A histidine on a loop near the N-terminus is the landmark of this site, with arginines and lysines spread across the surrounding surface. The target is the protein component of bacterial ribonuclease P, the enzyme that trims the 5′ end of precursor tRNAs.

Target sequence: MILRTHRFHGHNSLNFVYAKGSSFRASNMSLRVVLNQRRQAYRCAVVVSKKTSKSAVVRNRIRRRIFEQIRLNGEKIQKPWDIVVTVHSDQVAQVTSDELNTTLKKLLLQAGVLE

The starting binder is a helical miniprotein of 94 residues: MSELSRLLREAQDLVDEKYERYEEELSDDQLDDATNAYLTLFAYVMELEEEEEEESSEEEEEEEEEEERYYQELIRKLENASSAEEFILIVQDI

Here is the predicted structure of the unmutated complex.
């Protein structure tokens, strides 16, 4: 599981990500990122709405799976990126870890987050 | 701005209000759950406002009305939550 230092706490900076961030999209998820010069380390949030899955258990499974993939790529995230992953398909709960990593890594590379 | 978008923003405000009310009574993991709930509502508003530039179909309007009822009930639950325990159970389901 991703460390708490790499998770969002509170809600004060949420508007900044959506106002200033850049978006990158795949078929089952999207990525919004912005560099936060006030911080020293990246942080990530994973958004799974009820529209994507009516099951809270499934939504939480998706969030944990994506957080783990972010953690595994974390040493390559060397700037203080604010990262929001929005999931659009509940199939993300069931895809293989390799498939999930491929999709997420591609988005992170396109966004310039991985170095 | 659609009625669904308005309800989502109202729910956001309530989550924020209850977060401030109860944050000293919640564990770090529970505060993260509340933060995720707020961000989920926020992200959905942003997606809806981007999509509202398109015309909707009759089927989409029925789905939106069902969602409106869901978020009206969510707002009612948030308004009536009188403890940190009640609040966290609500946000963990968002």
């Amino acid at each position: 599981m991703i460390l708490r230092t790499h998770r969002f706490h509170g809600h004060n900076s949420l508007n900044f990500v959506y106002a200033k961030g850049s978006s990158f999209r795949a078929s089952n998820m999207s990525l919004r990122v912005v560099l936060n010069q006030r911080r020293q380390a990246y942080r990530c949030a994973v958004v799974v709405s009820k529209k994507t899955s009516k099951s809270a258990v499934v939504r939480n499974r998706i969030r944990r799976r994506i957080f783990e993939q972010i953690r595994l790529n974390g040493e390559k995230i060397q700037k203080p990126w604010d990262i929001v992953v929005t999931v659009h398909s509940d199939q993300v709960a069931q895809v293989t870890s390799d498939e999930l990593n491929t999709t997420l890594k591609k988005l992170l590379l396109q966004a310039g987050v991985l170095e | 701005m659609s009625e669904l978008s308005r309800l989502l923003r109202e729910a956001q405000d309530l989550v924020d209000e209850k977060y401030e009310r109860y944050e000293e009574e919640l564990s770090d993991d529970q505060l993260d759950d509340a933060t995720n709930a707020y961000l989920t509502l926020f992200a959905y508003v942003m997606e809806l406002e981007e999509e509202e530039e398109e015309e909707s179909s009759e089927e989409e309007e029925e789905e939106e009305e069902e969602e409106e009822r869901y978020y009206q009930e969510l707002i009612r639950k948030l308004e009536n939550a009188s403890s940190a325990e009640e609040f966290i159970l609500i946000v963990q389901d968002i």

All the structures and binding outcomes here are computed, and none is measured. A script picks the substitutions, always in the binder, and each design is built on and compared with the best so far, which I call the reference.

With glutamine 12 to phenylalanine and aspartate 16 to glutamate, the binder is predicted to hold the target more firmly. Both sit in helix 1. Position 12 has no steady contact either way, and Glu16 only grazes the target's His11, to which Asp16 hydrogen-bonds. The binder's Glu20 takes up contact with that histidine and its Tyr38 lets go, while its Thr35 meets the target's His9. The contacts don't clearly explain the gain, but both substitutions carry forward.

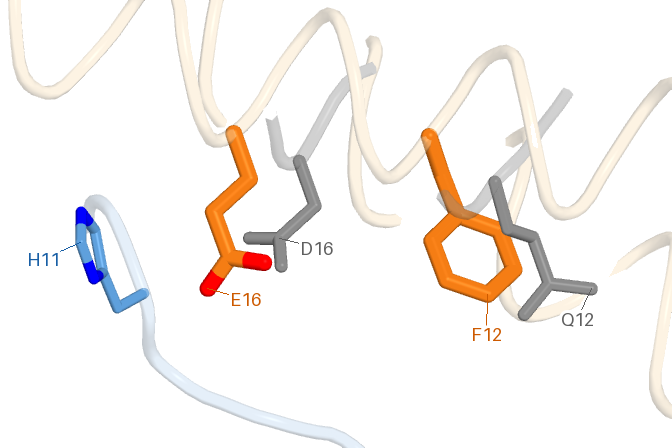
Aspartate 16 to glutamate and glutamine 12 to phenylalanine near the target's His11, with old side chains gray, new ones orange and target residues blue. Here and below, any dashes link polar atoms that lie close in one sampled model; the text counts only contacts that most of the models share.

By the model's reckoning, aspartate 32 to serine, methionine 46 to arginine and glutamine 92 to asparagine make a weaker binder than the reference. The variant cannot be placed reliably on the target. In the reference, Asp32 on helix 2 forms salt bridges with the target's Arg4 and Arg7, Met46 lies against the target's Tyr18, and Gln92 has no steady partner. Neutral serine cannot replace those bridges, which makes it a plausible cause.

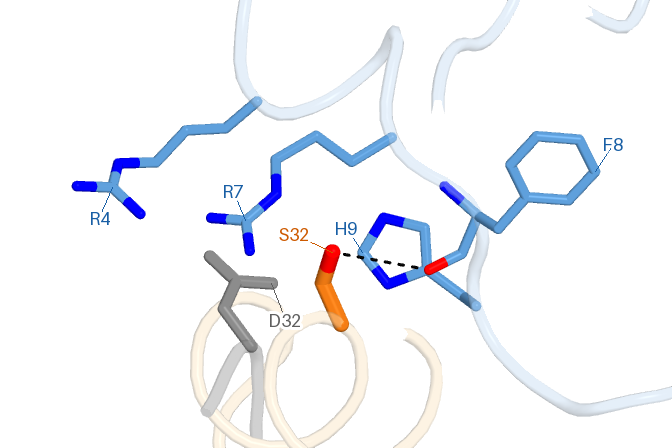
Aspartate 32 to serine beside the target's Arg4, Arg7, Phe8 and His9.

The design carrying leucine 39 to isoleucine and isoleucine 94 to valine outperforms the reference in the prediction. Ile39, on helix 2, keeps leucine's contacts with the target's Phe8 and Leu14 and adds its Ala45, so the different branching may suit this hydrophobic patch. At the binder's C-terminus, the backbone hydrogen bond of residue 94 moves from the target's Arg59 to Arg63. Either substitution could be responsible, and both are kept.

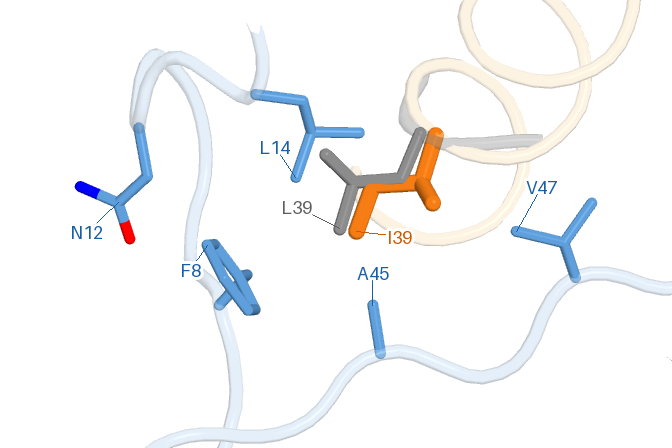
Leucine 39 to isoleucine among the target's Phe8, Leu14, Ala45 and Val47.

With phenylalanine 42 to tyrosine and methionine 46 to arginine, both on helix 2, the modelled binder holds about as firmly as the reference. Tyr42 keeps the ring contacts with the target's Leu14 and Tyr18 and now hydrogen-bonds to its Asn15. Arg46 rests against Tyr18 as methionine does, while the binder's Asp32 loses some contact with the target's Arg7. The extra bond brings no evident net benefit, and the reference stays.

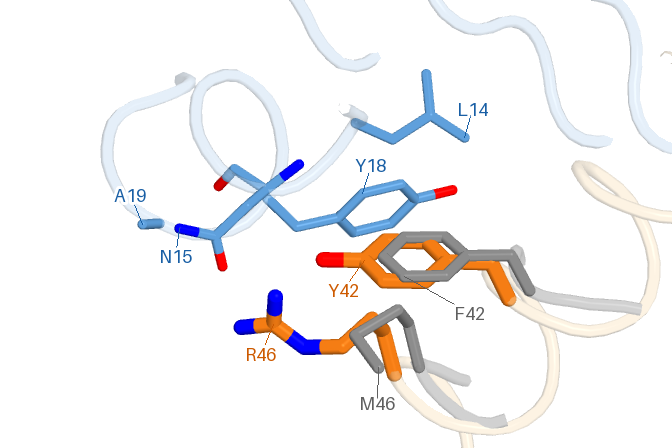
Phenylalanine 42 to tyrosine and methionine 46 to arginine by the target's Leu14, Asn15 and Tyr18.

The model rates aspartate 28 to glutamate, tyrosine 38 to arginine and glutamate 67 to methionine as giving a far stronger binder. On helix 2, Tyr38 only brushes the target's Gly10 and Asn12, whereas Arg38 hydrogen-bonds to the backbone of both and lies against its His11. Arginine's long reach and several donors suit an exposed loop backbone, even on a basic target. Glu28 preserves the salt bridge to the target's Arg4, and Met67 on helix 3 meets the target's Lys50, where glutamate has no steady contact. Some contacts lapse, including that of the binder's Ile39 with the target's Ala45. Arg38 is an appealing explanation, but the credit belongs to the set, which becomes the reference.

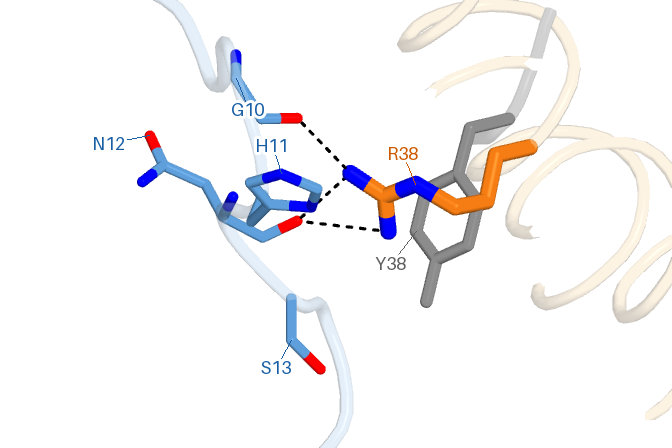
Tyrosine 38 to arginine along the target's Gly10, His11, Asn12 and Ser13.

The set of leucine 31 to histidine, alanine 43 to leucine and glutamine 92 to asparagine falls far below the reference in predicted binding. No trustworthy complex emerges. In the reference, Leu31 has no steady contact and Gln92 just skims the target's Ala56, but Ala43 on helix 2 sits against the target's Tyr18 and Val47. Leucine may be too bulky for that space.

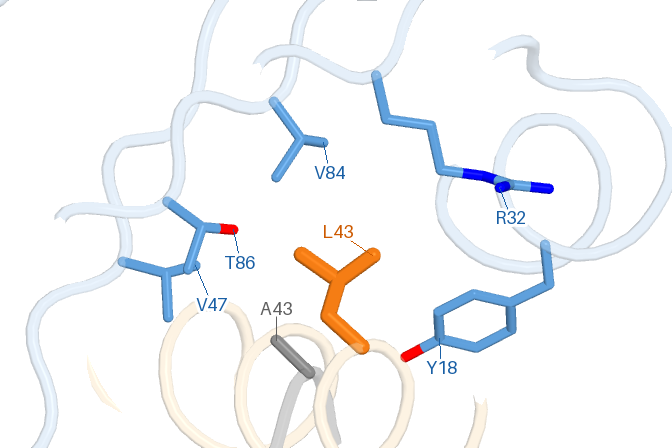
Alanine 43 to leucine near the target's Tyr18, Val47, Val84 and Thr86.

With phenylalanine 42 to tyrosine and methionine 46 to arginine, now on the newer reference, the binder is expected to hold much less firmly. Both new side chains hydrogen-bond to the target's Asn15, and Tyr42 trades the target's Tyr18 for its His11. Meanwhile the binder's Tyr19 loses the target's Gly10 and His11, and its Thr35 loses a hydrogen bond to the Gly10 backbone. A pair that is neutral in one background is costly in this one, perhaps because it disturbs the fit along the loop.

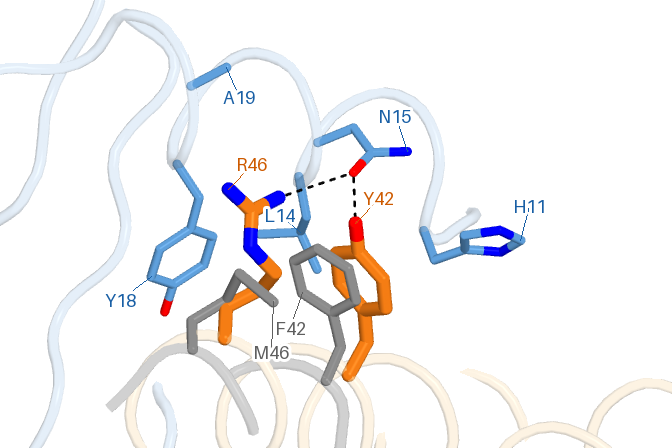
Phenylalanine 42 to tyrosine and methionine 46 to arginine with the target's His11, Leu14, Asn15 and Tyr18.

By the model's estimate, glutamate 50 to aspartate and tyrosine 71 to phenylalanine give a far weaker binder. Glu50 on helix 2 forms a salt bridge with the target's Arg32, and Asp50, with the same charge but one carbon shorter, apparently cannot reach. Phe71 gives up tyrosine's faint touch on the target's Lys50. The binder's Glu28 also loses its bridge to the target's Arg4, so the cost may be spread across the interface.

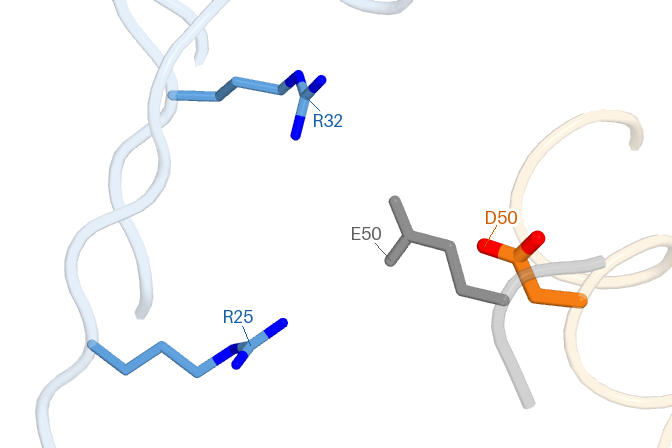
Glutamate 50 to aspartate near the target's Arg25 and Arg32.

Combining arginine 38 to alanine with alanine 43 to leucine yields a design predicted to trail the reference badly. Its position on the target is uncertain. Ala38 has no side-chain donors for the backbone of the target's Gly10 and Asn12, and Leu43 again adds bulk by the target's Tyr18 and Val47. This design therefore cannot tell us what Arg38 alone is worth.

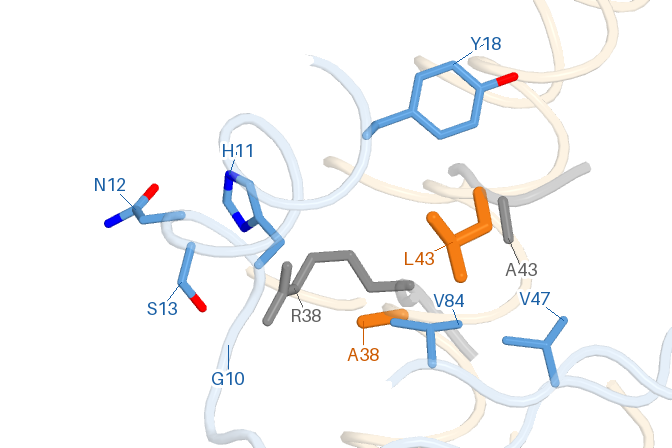
Arginine 38 to alanine and alanine 43 to leucine, with the target's Gly10 to Ser13 loop, Tyr18 and Val47.

With alanine 43 to leucine and glutamate 60 to serine, the computed hold on the target is far weaker. Again the model finds no dependable placement. The binder's Glu60, on helix 3, has no steady target contact to lose, which strengthens the inference that position 43 lacks room for leucine.

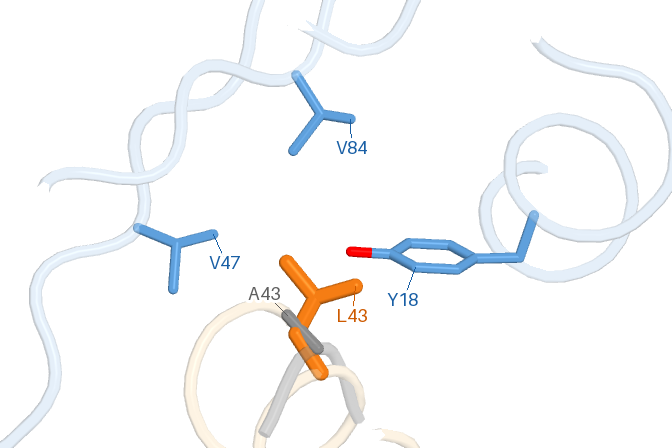
Alanine 43 to leucine facing the target's Tyr18, Val47 and Val84.

As the model sees it, aspartate 32 to serine, aspartate 33 to glutamine and glutamine 92 to asparagine make a much weaker binder. The complex is too uncertain to read. In the reference, Asp33 and Gln92 contribute little direct contact, so removing the acid that pairs with the target's Arg4 and Arg7 is the likeliest cause. Still, both Ser32 designs also carry Asn92, so the two are not separated.

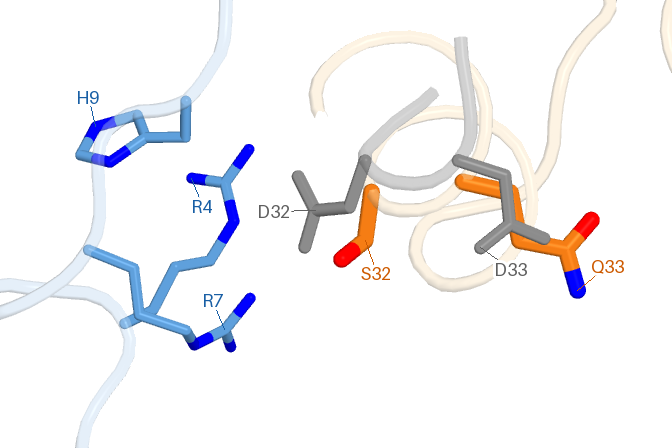
Aspartate 32 to serine and aspartate 33 to glutamine, laid onto the reference's pose near the target's Arg4, Arg7 and His9.

The design with alanine 43 to leucine, methionine 46 to isoleucine and tyrosine 71 to methionine is predicted to underperform the reference by a wide margin. It has no reliable docked position. The binder's Ala43 and Met46 both touch the target's Tyr18 in the reference, while its Tyr71 is marginal. Branched isoleucine may fit less easily than flexible methionine, but Leu43 could account for the result by itself.

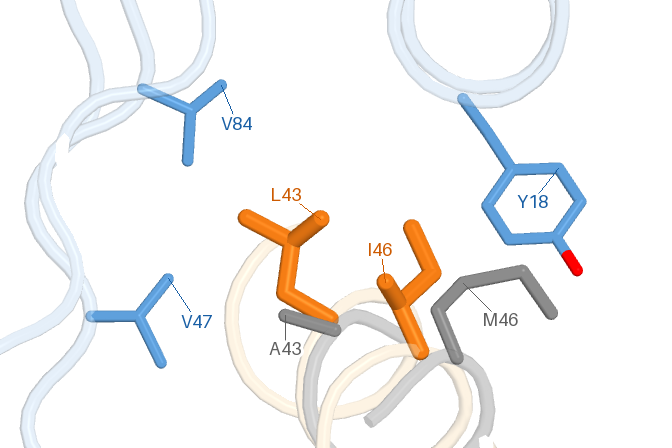
Alanine 43 to leucine and methionine 46 to isoleucine by the target's Tyr18, Val47 and Val84.

With glutamate 28 to arginine, asparagine 36 to tyrosine and glutamate 66 to aspartate, the binder is predicted to grip far less firmly. No convincing arrangement is found, and each substitution is suspect. Arg28 puts a positive charge where glutamate pairs with the target's Arg4, Tyr36 adds a large ring where asparagine meets the target's Arg63, and Asp66 shortens the acid that bridges to the target's Lys54.

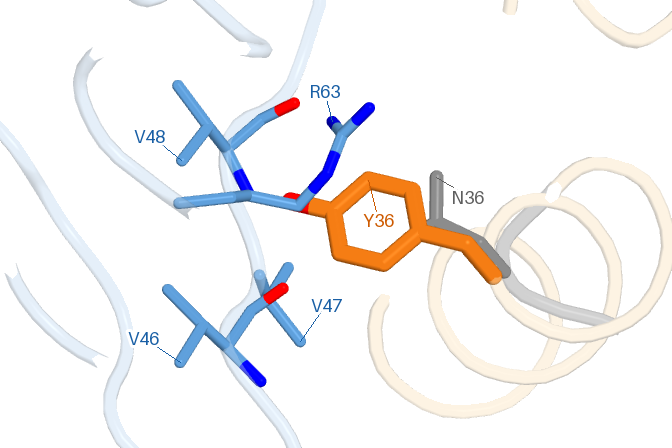
Asparagine 36 to tyrosine, laid onto the reference's pose near the target's Val46, Val47, Val48 and Arg63.

The model judges aspartate 33 to glutamine with phenylalanine 42 to tyrosine to give a far weaker binder. Position 33 has no steady contact in either form. Tyr42 again hydrogen-bonds to the target's Asn15 and exchanges its Tyr18 for His11. The binder's Thr35 and Arg38 lose their bonds to the backbone of the target's Gly10 and Asn12, respectively. Seeing loop contacts suffer without Arg46 suggests that the added hydroxyl is disruptive in this background.

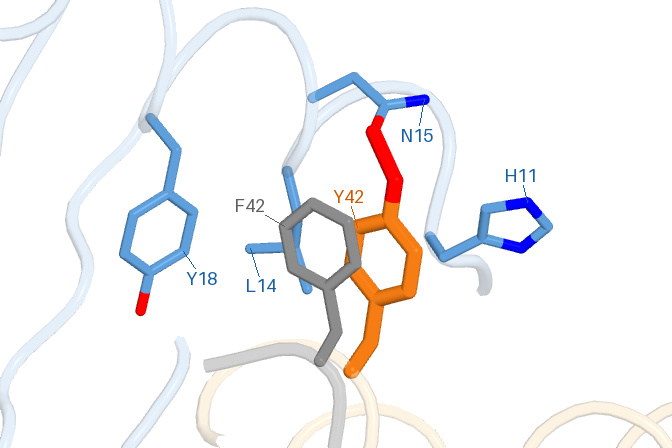
Phenylalanine 42 to tyrosine among the target's His11, Leu14, Asn15 and Tyr18.

Glutamate 20 to aspartate together with glutamate 63 to histidine roughly matches the reference in predicted binding. On helix 1, Asp20 hydrogen-bonds to the target's His11, which Glu20 simply rests against. On helix 3, His63 makes fuller contact with the target's Lys51, and the binder's Glu51 gains a salt bridge to that lysine. Such polar contacts may do little more than replace interactions with water, and neither substitution is kept.

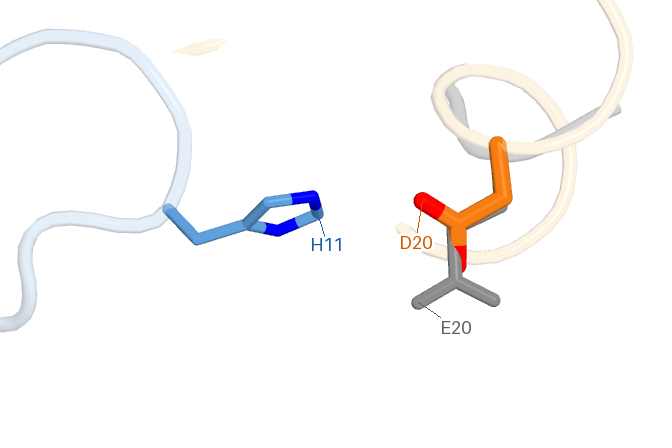
Glutamate 20 to aspartate beside the target's His11.

With glutamate 23 to lysine and aspartate 93 to proline, the binder's modelled hold is much looser. Its placement is unresolved. In the reference, Glu23 only grazes the target's His11, but Asp93 on helix 4 engages the target's Arg59 through a salt bridge and a backbone hydrogen bond. Proline removes the charge and may distort the helix end, while lysine adds positive charge near a basic surface.

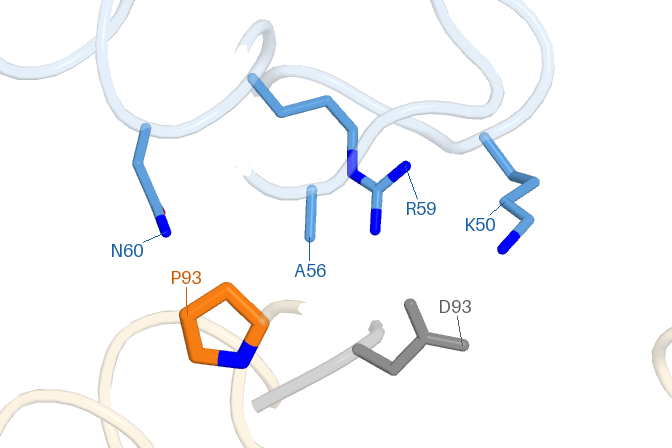
Aspartate 93 to proline, laid onto the reference's pose near the target's Lys50, Ala56, Arg59 and Asn60.

The best design overall is the fifth, with a confidently modelled interface and far stronger predicted binding than the start. It carries Phe12, Glu16, Glu28, Arg38, Ile39, Met67 and Val94.

Final sequence: MSELSRLLREAFDLVEEKYERYEEELSEDQLDDATNARITLFAYVMELEEEEEEESSEEEEEEEEEMERYYQELIRKLENASSAEEFILIVQDV

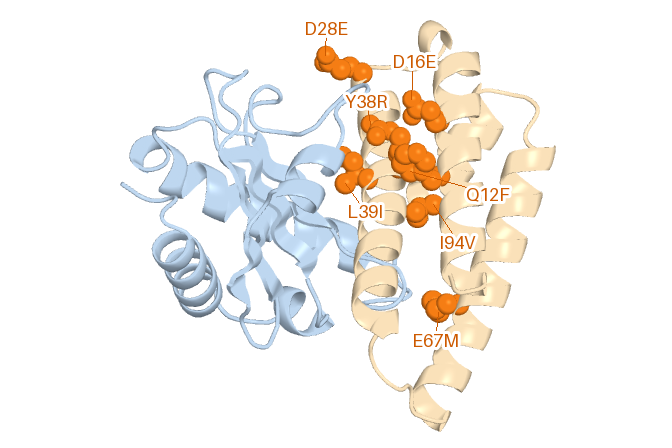
The final complex, with the target pale blue, the binder pale orange and side chains that differ from the start as orange spheres.

The predictions favor a binder whose helix 2 carries most of the interface, though no substitution is tested alone. Its hydrophobic center is Ile39 against the target's Phe8 and Leu14, with Phe42, a small Ala43 and Met46 around the target's Tyr18. The target's Gly10 to Asn12 loop is best served by hydrogen bonds from Thr35 and Arg38, with the binder's Tyr19 and Glu20 against His11.

Around that center, the favored binder offers acids long enough to reach the target's basic residues: Glu28 for Arg4, Asp32 for Arg4 and Arg7, Glu50 for Arg32, Glu66 for Lys54 and Asp93 for Arg59. Its Met67 and Tyr70 lie against the target's Lys50. The predictions argue against leucine at binder position 43, tyrosine at 42 alongside the final loop contacts, and sets that remove or reverse those acidic charges or shorten Glu50 or Glu66.